The site on this target, a bacterial RidA family protein, poses an awkward chemical problem. It is made almost entirely of loops, with greasy isoleucine, valine and methionine side chains interspersed among charged residues and exposed backbone groups. A binder has to cover the nonpolar surface while making up for the water it strips from the polar atoms next door.

The target sequence: MKRINTKKAPEAIGPYVQGVKFNNMIVTSGQLPINADVGIIESASVKEQTYRSLTNIKNILEEGGGQIKDIVKTTVYLQHMDDFAEMNEVYDEFFKGMQCPARTTVEVAKLPMDALVEIEAMAILEGEK

The starting design, a helical minibinder of 84 residues: SPRRRREAEEFVAFLRRLAAGEDPSVVERDFRAWLARNPDVRWRYELPFQYPLHRVENRDDLSPEEKKKAIRKAIEAVRARAAR

This is the structural model for those sequences.
């Protein structure tokens, strides 16, 4: 089992890692929409935050040898369910041309840093054993 | 809100102390005391403080100017979010 660490995604500051690879499976920690170079959430837009969270996931997967197309499950945590349509627009564009993963979307009581969205992912790399 | 903007400026002051090269352990001690007096904002400011602190203490691959630039961007972001 391999722990994934890349400077292209927010550093794991605490008792967790960015992601874990076991055999052909990669799971990521929930990704807040943090700009890894600055350590803060720069945008107040749920669209821009969604894109950033998905990009953080992409960078973790690539460090582990995976790709976005390998994602089989996402979980989207929204601060406000009213943001669903805007989140979904960016999510749809992000996976355009790919088979969509399974997805759960829920509203939560509180996200860290006043984030509007947090996303976690599971990927399966079918070319590996 | 005026309260949110006041809290943001109090938090920004800690980031400025890190950028100025003050002893990070002293800044962290004072930040922890500030959180103890303001427990309802911990979820907002814990990580935004930890990232620049981690960089100052552990990222020897970054120049002092790169560290300062990241802190200035973080300050801008905190202020922008507080205006909302």
């Amino acid at each position: 089992m391999k722990r994934i660490n890349t400077k292209k995604a927010p550093e794991a500051i605490g008792p967790y890692v960015q992601g874990v690879k076991f055999n052909n499976m990669i799971v990521t920690s929930g990704q807040l929409p943090i700009n890894a170079d600055v350590g803060i959430i720069e945008s107040a837009s749920v669209k821009e935050q969604t894109y950033r969270s998905l990009t953080n996931i992409k960078n973790i997967l690539e460090e582990g040898g995976g790709q976005i197309k390998d994602i089989v499950k996402t979980t989207v945590y929204l601060q406000h369910m009213d943001d669903f349509a805007e989140m979904n627009e960016v999510y749809d564009e992000f996976f355009k041309g790919m088979q969509c993963p399974a997805r759960t979307t829920v509203e939560v009581a509180k996200l860290p840093m006043d984030a509007l969205v947090e996303i976690e992912a599971m990927a399966i790399l079918e070319g590996e054993k | 809100s005026p309260r949110r903007r006041r809290e943001a400026e109090e938090f920004v002051a800690f980031l400025r102390r890190l950028a100025a090269g003050e002893d990070p352990s002293v800044v962290e001690r004072d930040f922890r005391a500030w959180l103890a007096r303001n427990p309802d904002v911990r979820w907002r400011y814990e990580l935004p403080f930890q990232y620049p602190l981690h960089r100052v203490e552990n990222r020897d691959d970054l120049s002092p100017e790169e560290k300062k630039k990241a802190i200035r961007k973080a300050i801008e972001a905190v202020r922008a979010r507080a205006a909302r």

Helix 3 of the binder lies across the site, from the target's K110 to D114 loop over to its P10, E11 and I13. Helix 4 runs along the target's V38 to A44 stretch. Each design below makes one or two swaps in the running best and is compared with it. All structures and outcomes come from a prediction model, and none has been confirmed by experiment.

With W43->Y, in helix 3, the predicted interface is likely better than that of the running best, here the starting design. The tryptophan rests against target K110 and P112, and its backbone hydrogen bonds to that of target M113. Tyrosine keeps the K110 contact and the backbone bond, but trades P112 for target D114, which it both touches and hydrogen bonds to. A smaller ring with a polar tip seems to suit this charged edge of the site. Y43 is carried forward.

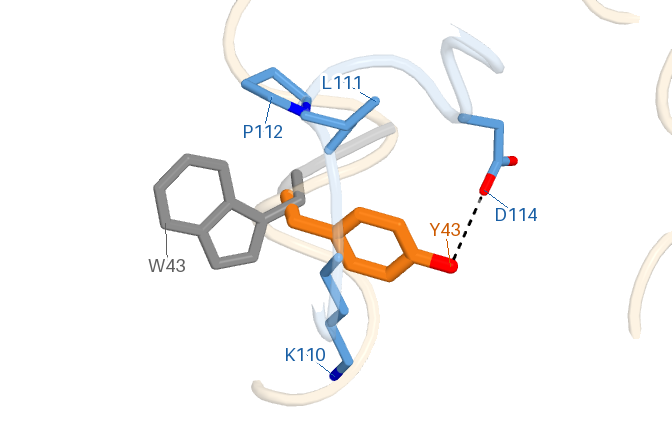
W43->Y beside target K110, L111, P112 and D114, with the old side chain in gray, the new one in orange and the target's residues in blue. Dashes in these pictures mark polar contacts in a single prediction; some don't hold up in repeat predictions, and the text doesn't count them.

For Y51->W together with K73->I, predicted affinity shows a steep decline from the running best. Y51, in helix 3, sits among target E11, I13, I34 and G39 and hydrogen bonds to the E11 backbone. Tryptophan loses that bond and the I34 contact while reaching target P10, and binder R55 lets go of the target's V38 backbone. In helix 4, isoleucine touches V38 just as lysine does. The larger change is at 51, though this pair alone cannot assign the blame.

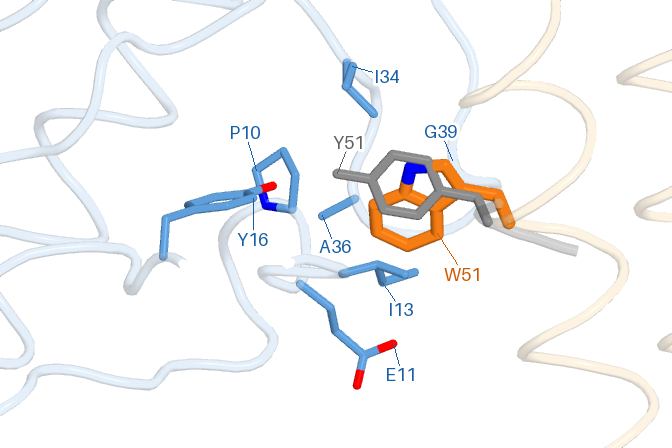
Y51->W among target P10, E11, I13, Y16, I34 and G39.

Next comes Y51->R, and modelled binding is greatly diminished. The model cannot settle on a placement for the binder, so there are no new contacts to read. A flexible, charged chain is plausibly a poor substitute for a flat ring between target I13 and I34.

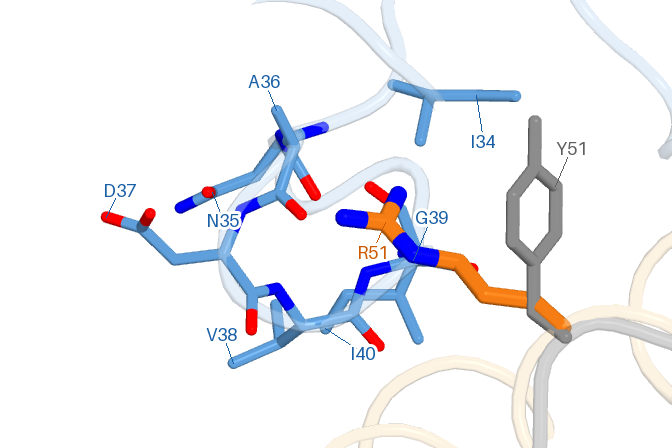
Y51->R, laid onto the earlier design's pose, near target I34, V38, G39 and I40.

The binder with Y51->W alone is predicted to underperform the running best by a wide margin. This swap is therefore enough for a large loss without K73->I. Tryptophan touches all of tyrosine's partners and adds target P10, but the hydrogen bond to the target's E11 backbone is gone, as is binder A70's contact with target V38. More ring surface apparently cannot replace tyrosine's particular shape and hydroxyl.

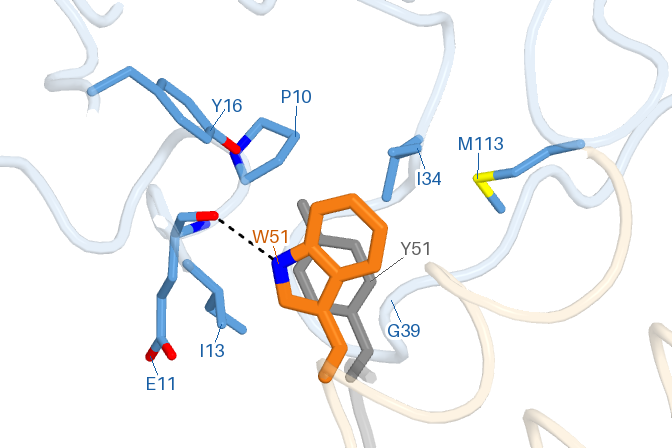
Y51->W with target P10, E11, I13, I34, G39 and M113.

Introduced together into helix 3, D40->Y and Y43->E give an expected affinity that is severely compromised. Binder D40 only grazes target K110, and tyrosine there finds no lasting partner. E43 keeps the backbone bond to target M113 and forms a salt bridge with K110, but it replaces the ring's contacts with target D114 by a close approach of like charges. Whatever the salt bridge contributes, it does not rescue the pair.

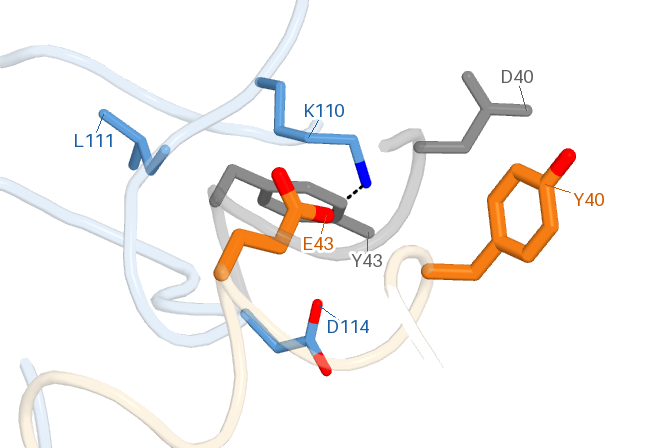
Y43->E and D40->Y near target K110, L111 and D114.

With Q50->Y and Y51->E, the predicted interface is likely far worse than that of the running best. These helix 3 neighbours both lean on target I13 before the swaps, and afterwards no reliable complex emerges. Glutamate would bring a negative charge to a largely nonpolar spot near target E11, which may be the trouble, but the two effects cannot be separated.

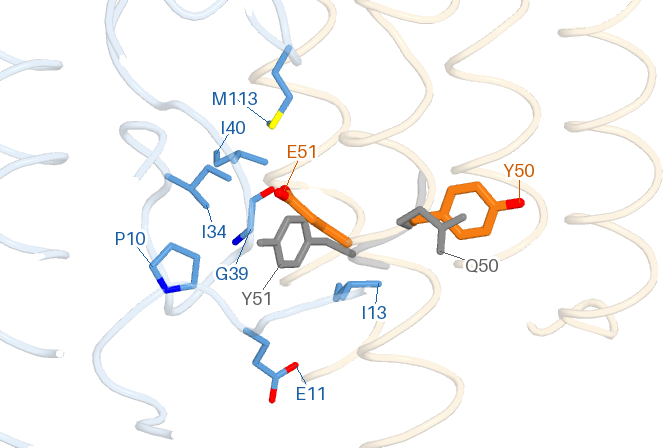
Y51->E and Q50->Y, laid onto the earlier design's pose, near target P10, E11, I13, I34 and G39.

For R4->K, in helix 1, predicted affinity shows no real departure from the running best. Arginine forms a salt bridge with target D114, whereas lysine holds no consistent contact, and binder A70 also slips off target V38. Both contacts look dispensable, perhaps in the first case because water competes well for exposed charges. R4 stays.

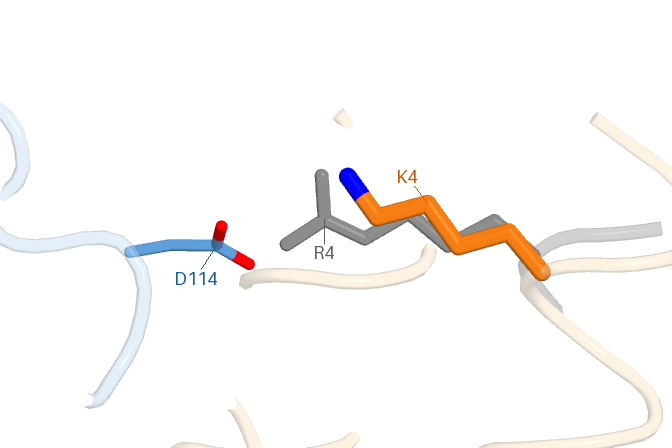
R4->K and target D114.

When K73->I is examined by itself, modelled binding is essentially unaffected. Either side chain lies against target V38, and lysine's hydrocarbon stem presumably serves as well as isoleucine for that purpose. This points again to Y51->W as the source of the loss when the two are paired. K73 is retained.

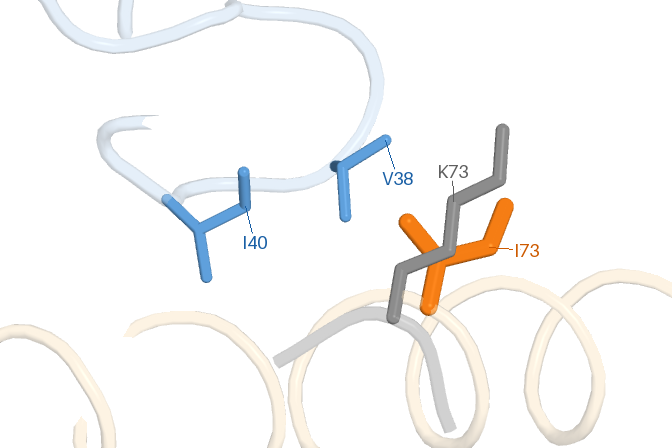
K73->I beside target V38 and I40.

The binder with L47->M, in helix 3, is predicted to roughly match the running best. Leucine touches target M113, and the longer methionine also reaches target L32 and P112. Both suit a nonpolar patch, and the contacts do not explain why the extra reach earns nothing. The running best keeps L47.

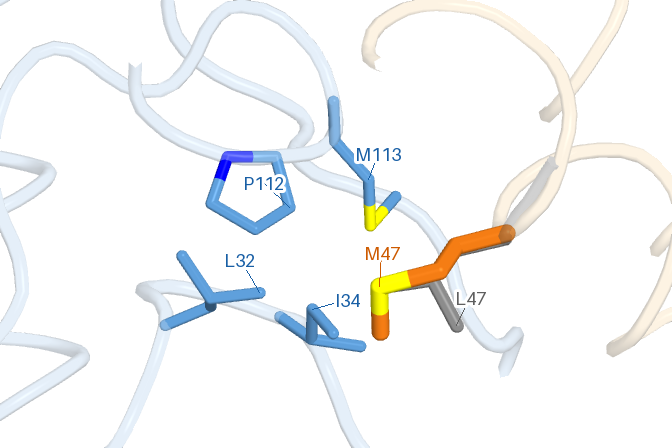
L47->M among target L32, I34, P112 and M113.

Combining Y51->R with R55->V gives an expected affinity that is badly compromised. R55, a turn further along helix 3, lies against target V38 and hydrogen bonds to the backbone of target A36 and V38, something a valine side chain cannot do. The variant has no trustworthy pose. Since Y51->R does the same alone, we learn little about position 55.

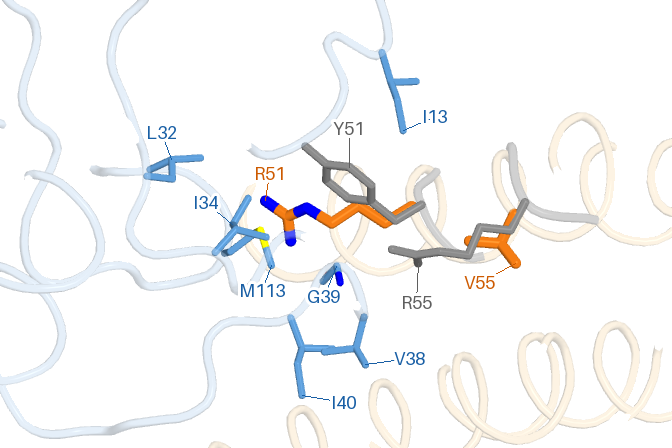
Y51->R and R55->V, laid onto the earlier design's pose, near target I13, I34, V38, G39 and I40.

With Y51->K, the predicted interface is likely much worse than that of the running best. Once more the model finds no convincing way to dock the binder. Lysine might seem a natural partner for target E11, but tyrosine's hydrogen bond goes to that residue's backbone, and the surroundings are mostly nonpolar. A charge probably gains little here to offset losing the ring.

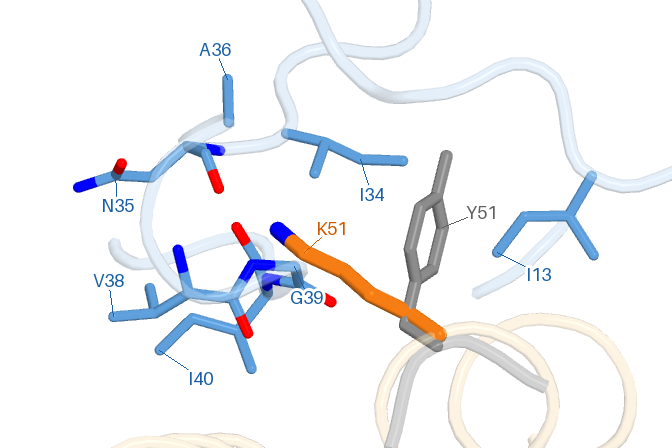
Y51->K, laid onto the earlier design's pose, near target I13, I34, V38, G39 and I40.

For L47->K with R59->F, predicted affinity falls far below the running best. K47 still touches target M113, adds target L32 and hydrogen bonds to target Y16, but puts a charge in a greasy patch. R59, in a binder loop, has a salt bridge to target E11 and sits near the like charge of target K7, while phenylalanine engages neither. Binder R55's backbone bond to target V38 and A70's contact with it also disappear. Burying the lysine or losing the salt bridge could each be costly, and neither swap is tested alone.

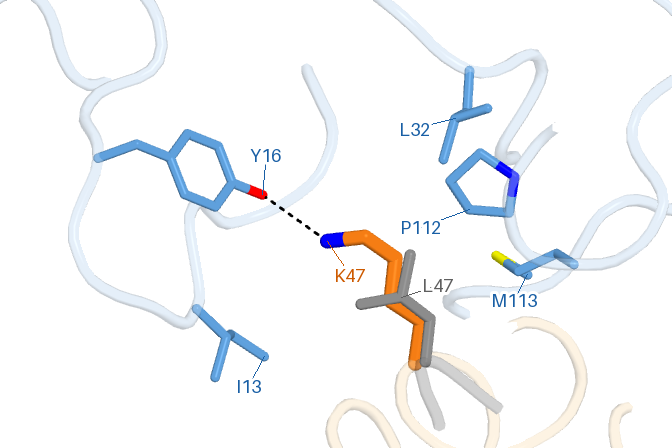
L47->K among target I13, Y16, L32, P112 and M113.

Here Y51->V is examined, and modelled binding is clearly diminished. Valine holds on to target I13 but falls short of target E11, I34 and G39, and it cannot make the hydrogen bond. The drop is smaller than with tryptophan or the charged residues. A small nonpolar group may simply leave the spot underfilled, and a new salt bridge from binder R55 to target E11 may soften the loss.

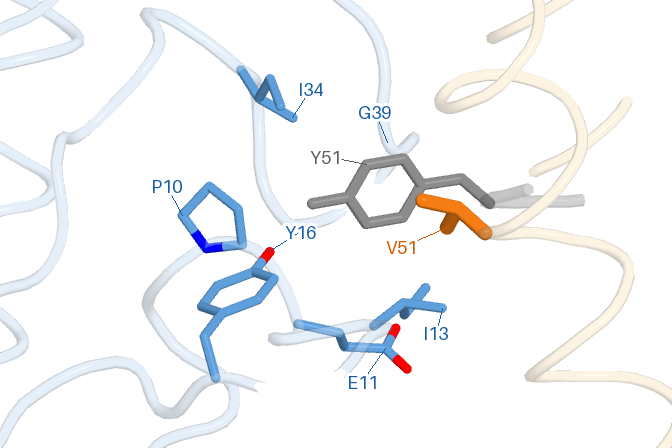
Y51->V with target P10, E11, I13, Y16, I34 and G39.

The binder with Q50->K is expected to perform about as well as the running best. Lysine leans on target I13 as glutamine does, while binder A70 and R84 lose their contacts with target V38 and A44, respectively. Exchanging one long, polar-tipped side chain for another probably changes little for the isoleucine. The swap is not kept.

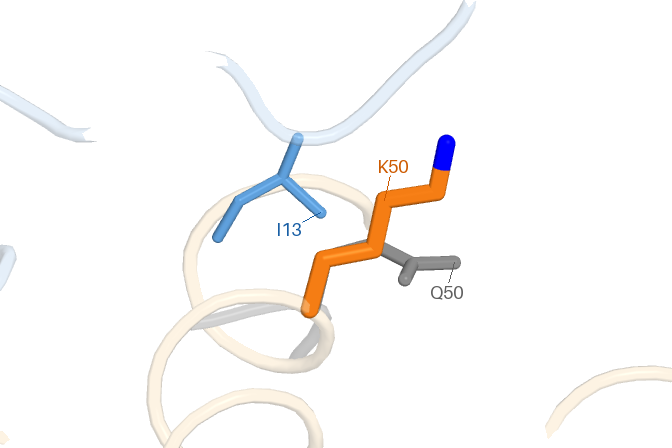
Q50->K beside target I13.

Introduced into the binder, Y51->H gives a predicted affinity that is heavily compromised. Histidine touches target I13 and G39 but loses target I34 and E11, including the backbone hydrogen bond. A new contact between binder P48 and target I40 does not make up for it. Aromaticity alone seems insufficient, as this ring is shorter and more polar than tyrosine's.

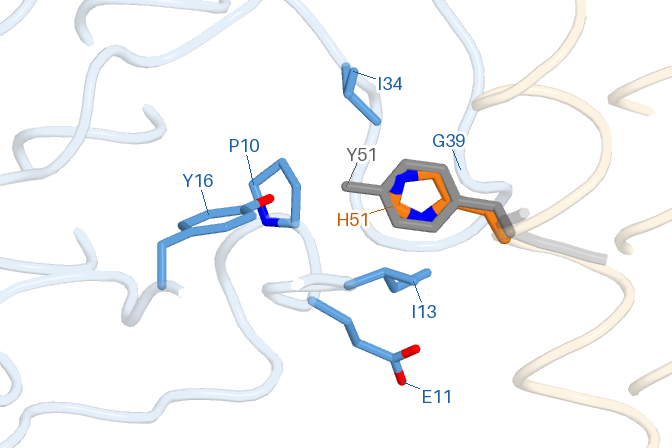
Y51->H with target P10, E11, I13, Y16, I34 and G39.

With Y43->E alone, the predicted interface is likely far worse than that of the running best, so the large loss does not require D40->Y. Glutamate retains the contact with target K110 and the backbone bond to target M113, but loses touch with target D114 and this time forms no salt bridge. Since tryptophan and tyrosine both fare better, the position seems to favor a broad ring over a small acidic group.

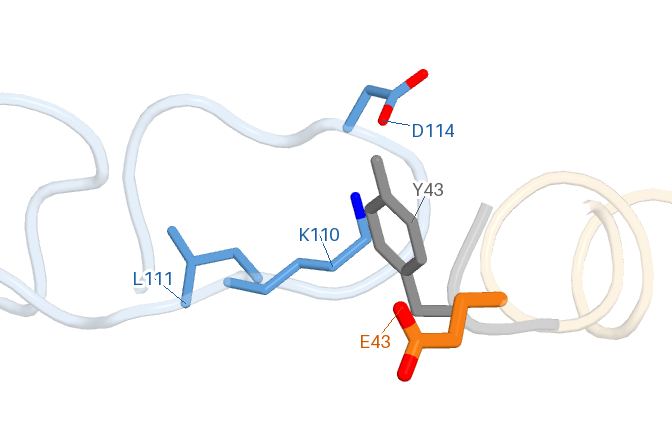
Y43->E near target K110, L111 and D114.

For P48->Q with A77->Y, predicted affinity shows an improvement over the running best. In helix 3, glutamine touches target M113 as proline does. In helix 4, alanine touches only target I40, whereas tyrosine extends to target I41 and S43 and hydrogen bonds to the backbone of target M113 and D114, linking two stretches of the site.

The rest of the interface adjusts. Binder Y51, H54 and K73 pick up target M113, E11 and I40, respectively, while binder Y43 loses its contacts with target D114 and binder R44 loses its salt bridge to it. The new tyrosine is a tempting explanation, but removing a proline from a helix could also matter, and neither swap is isolated. Both are carried forward.

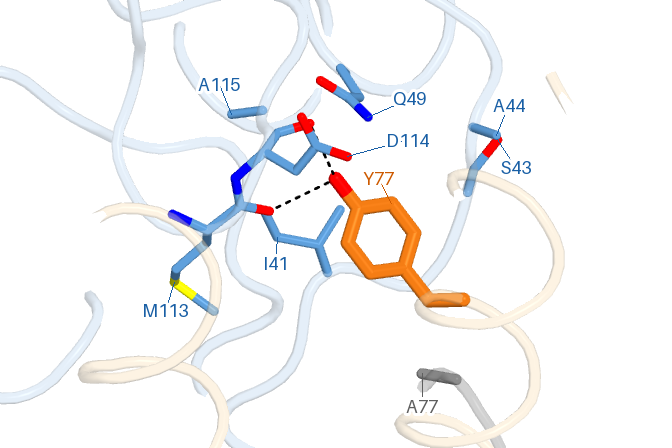
A77->Y among target I41, S43, A44, Q49, M113, D114 and A115.

When Q50->L is examined, modelled binding is enhanced. In the current running best, glutamine only brushes target I13, whereas leucine settles against it. A fully nonpolar side chain plausibly covers that isoleucine better than polar-tipped glutamine or lysine. Binder L47 now reaches I13 too, Q48 hydrogen bonds to the target's M113 backbone, and R44 regains its salt bridge with target D114. Against that, binder H54 loses target E11, and R55 loses its bond to the target's V38 backbone. L50 joins the running best.

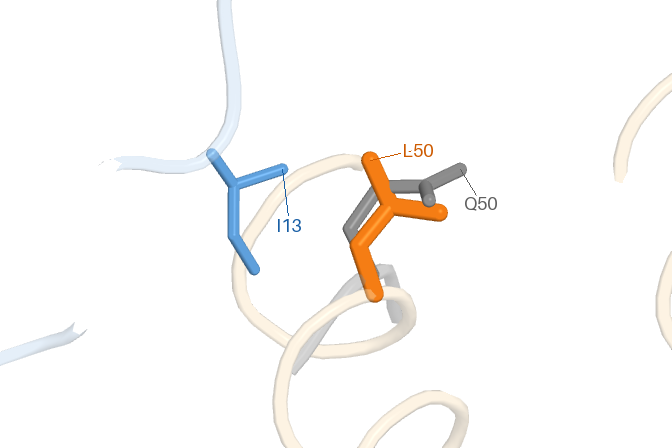
Q50->L beside target I13.

The binder with L47->F and Y51->S is predicted to underperform the running best. Phenylalanine keeps target I13 and M113 and adds target I34, one of tyrosine's former partners. Serine gives up all of tyrosine's packing and its bond to the target's E11 backbone, bonding to the backbone of target G39 instead. Binder L50 comes off I13, R44's salt bridge breaks, and K73 shifts from target I40 to E42. F47 may partly fill the vacated space, but the individual effects are unknown, and neither swap is kept.

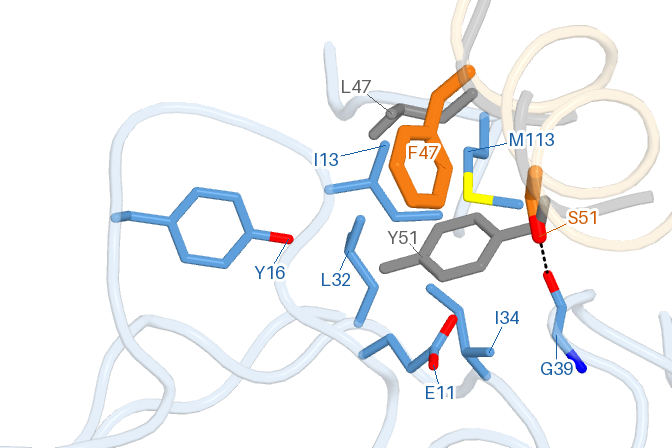
Y51->S and L47->F among target E11, I13, Y16, L32, I34, G39 and M113.

The best design overall carries W43->Y, P48->Q, Q50->L and A77->Y. Its interface is modelled with confidence, and it is predicted to bind far better than the starting design.

Its sequence: SPRRRREAEEFVAFLRRLAAGEDPSVVERDFRAWLARNPDVRYRYELQFLYPLHRVENRDDLSPEEKKKAIRKAIEYVRARAAR

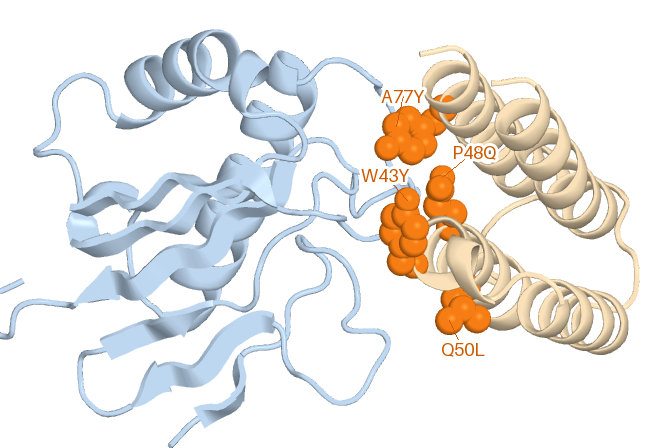
The whole final complex, with the target in pale blue, the binder in pale orange and the side chains that differ from the start as orange spheres.

What the predictions favor against this target is nonpolar coverage combined with hydrogen bonds to loop backbone. Binder position 51 is the clearest case. Tyrosine there nestles among target P10, I13, I34, G39 and M113 while bonding to the E11 backbone, and every design that replaces it falls behind. Position 43 favors an aromatic ring against target K110, with tyrosine ahead of tryptophan and the backbone paired with target M113. Leucine suits position 50, over target I13, and either leucine or methionine suits 47, against M113. Tyrosine at 77 and glutamine at 48 are favored as a pair, and in the final model both bond to the backbone of the target's M113 loop.

The outer positions look more forgiving, tolerating lysine at 4 and isoleucine at 73. The predictions argue against a charge, a bulkier ring or a shorter side chain at 51, against glutamate at 43, and against combining lysine at 47 with phenylalanine at 59. Touching more of the target is not enough in these models, which favor side chains whose shape and polarity match the spot they cover.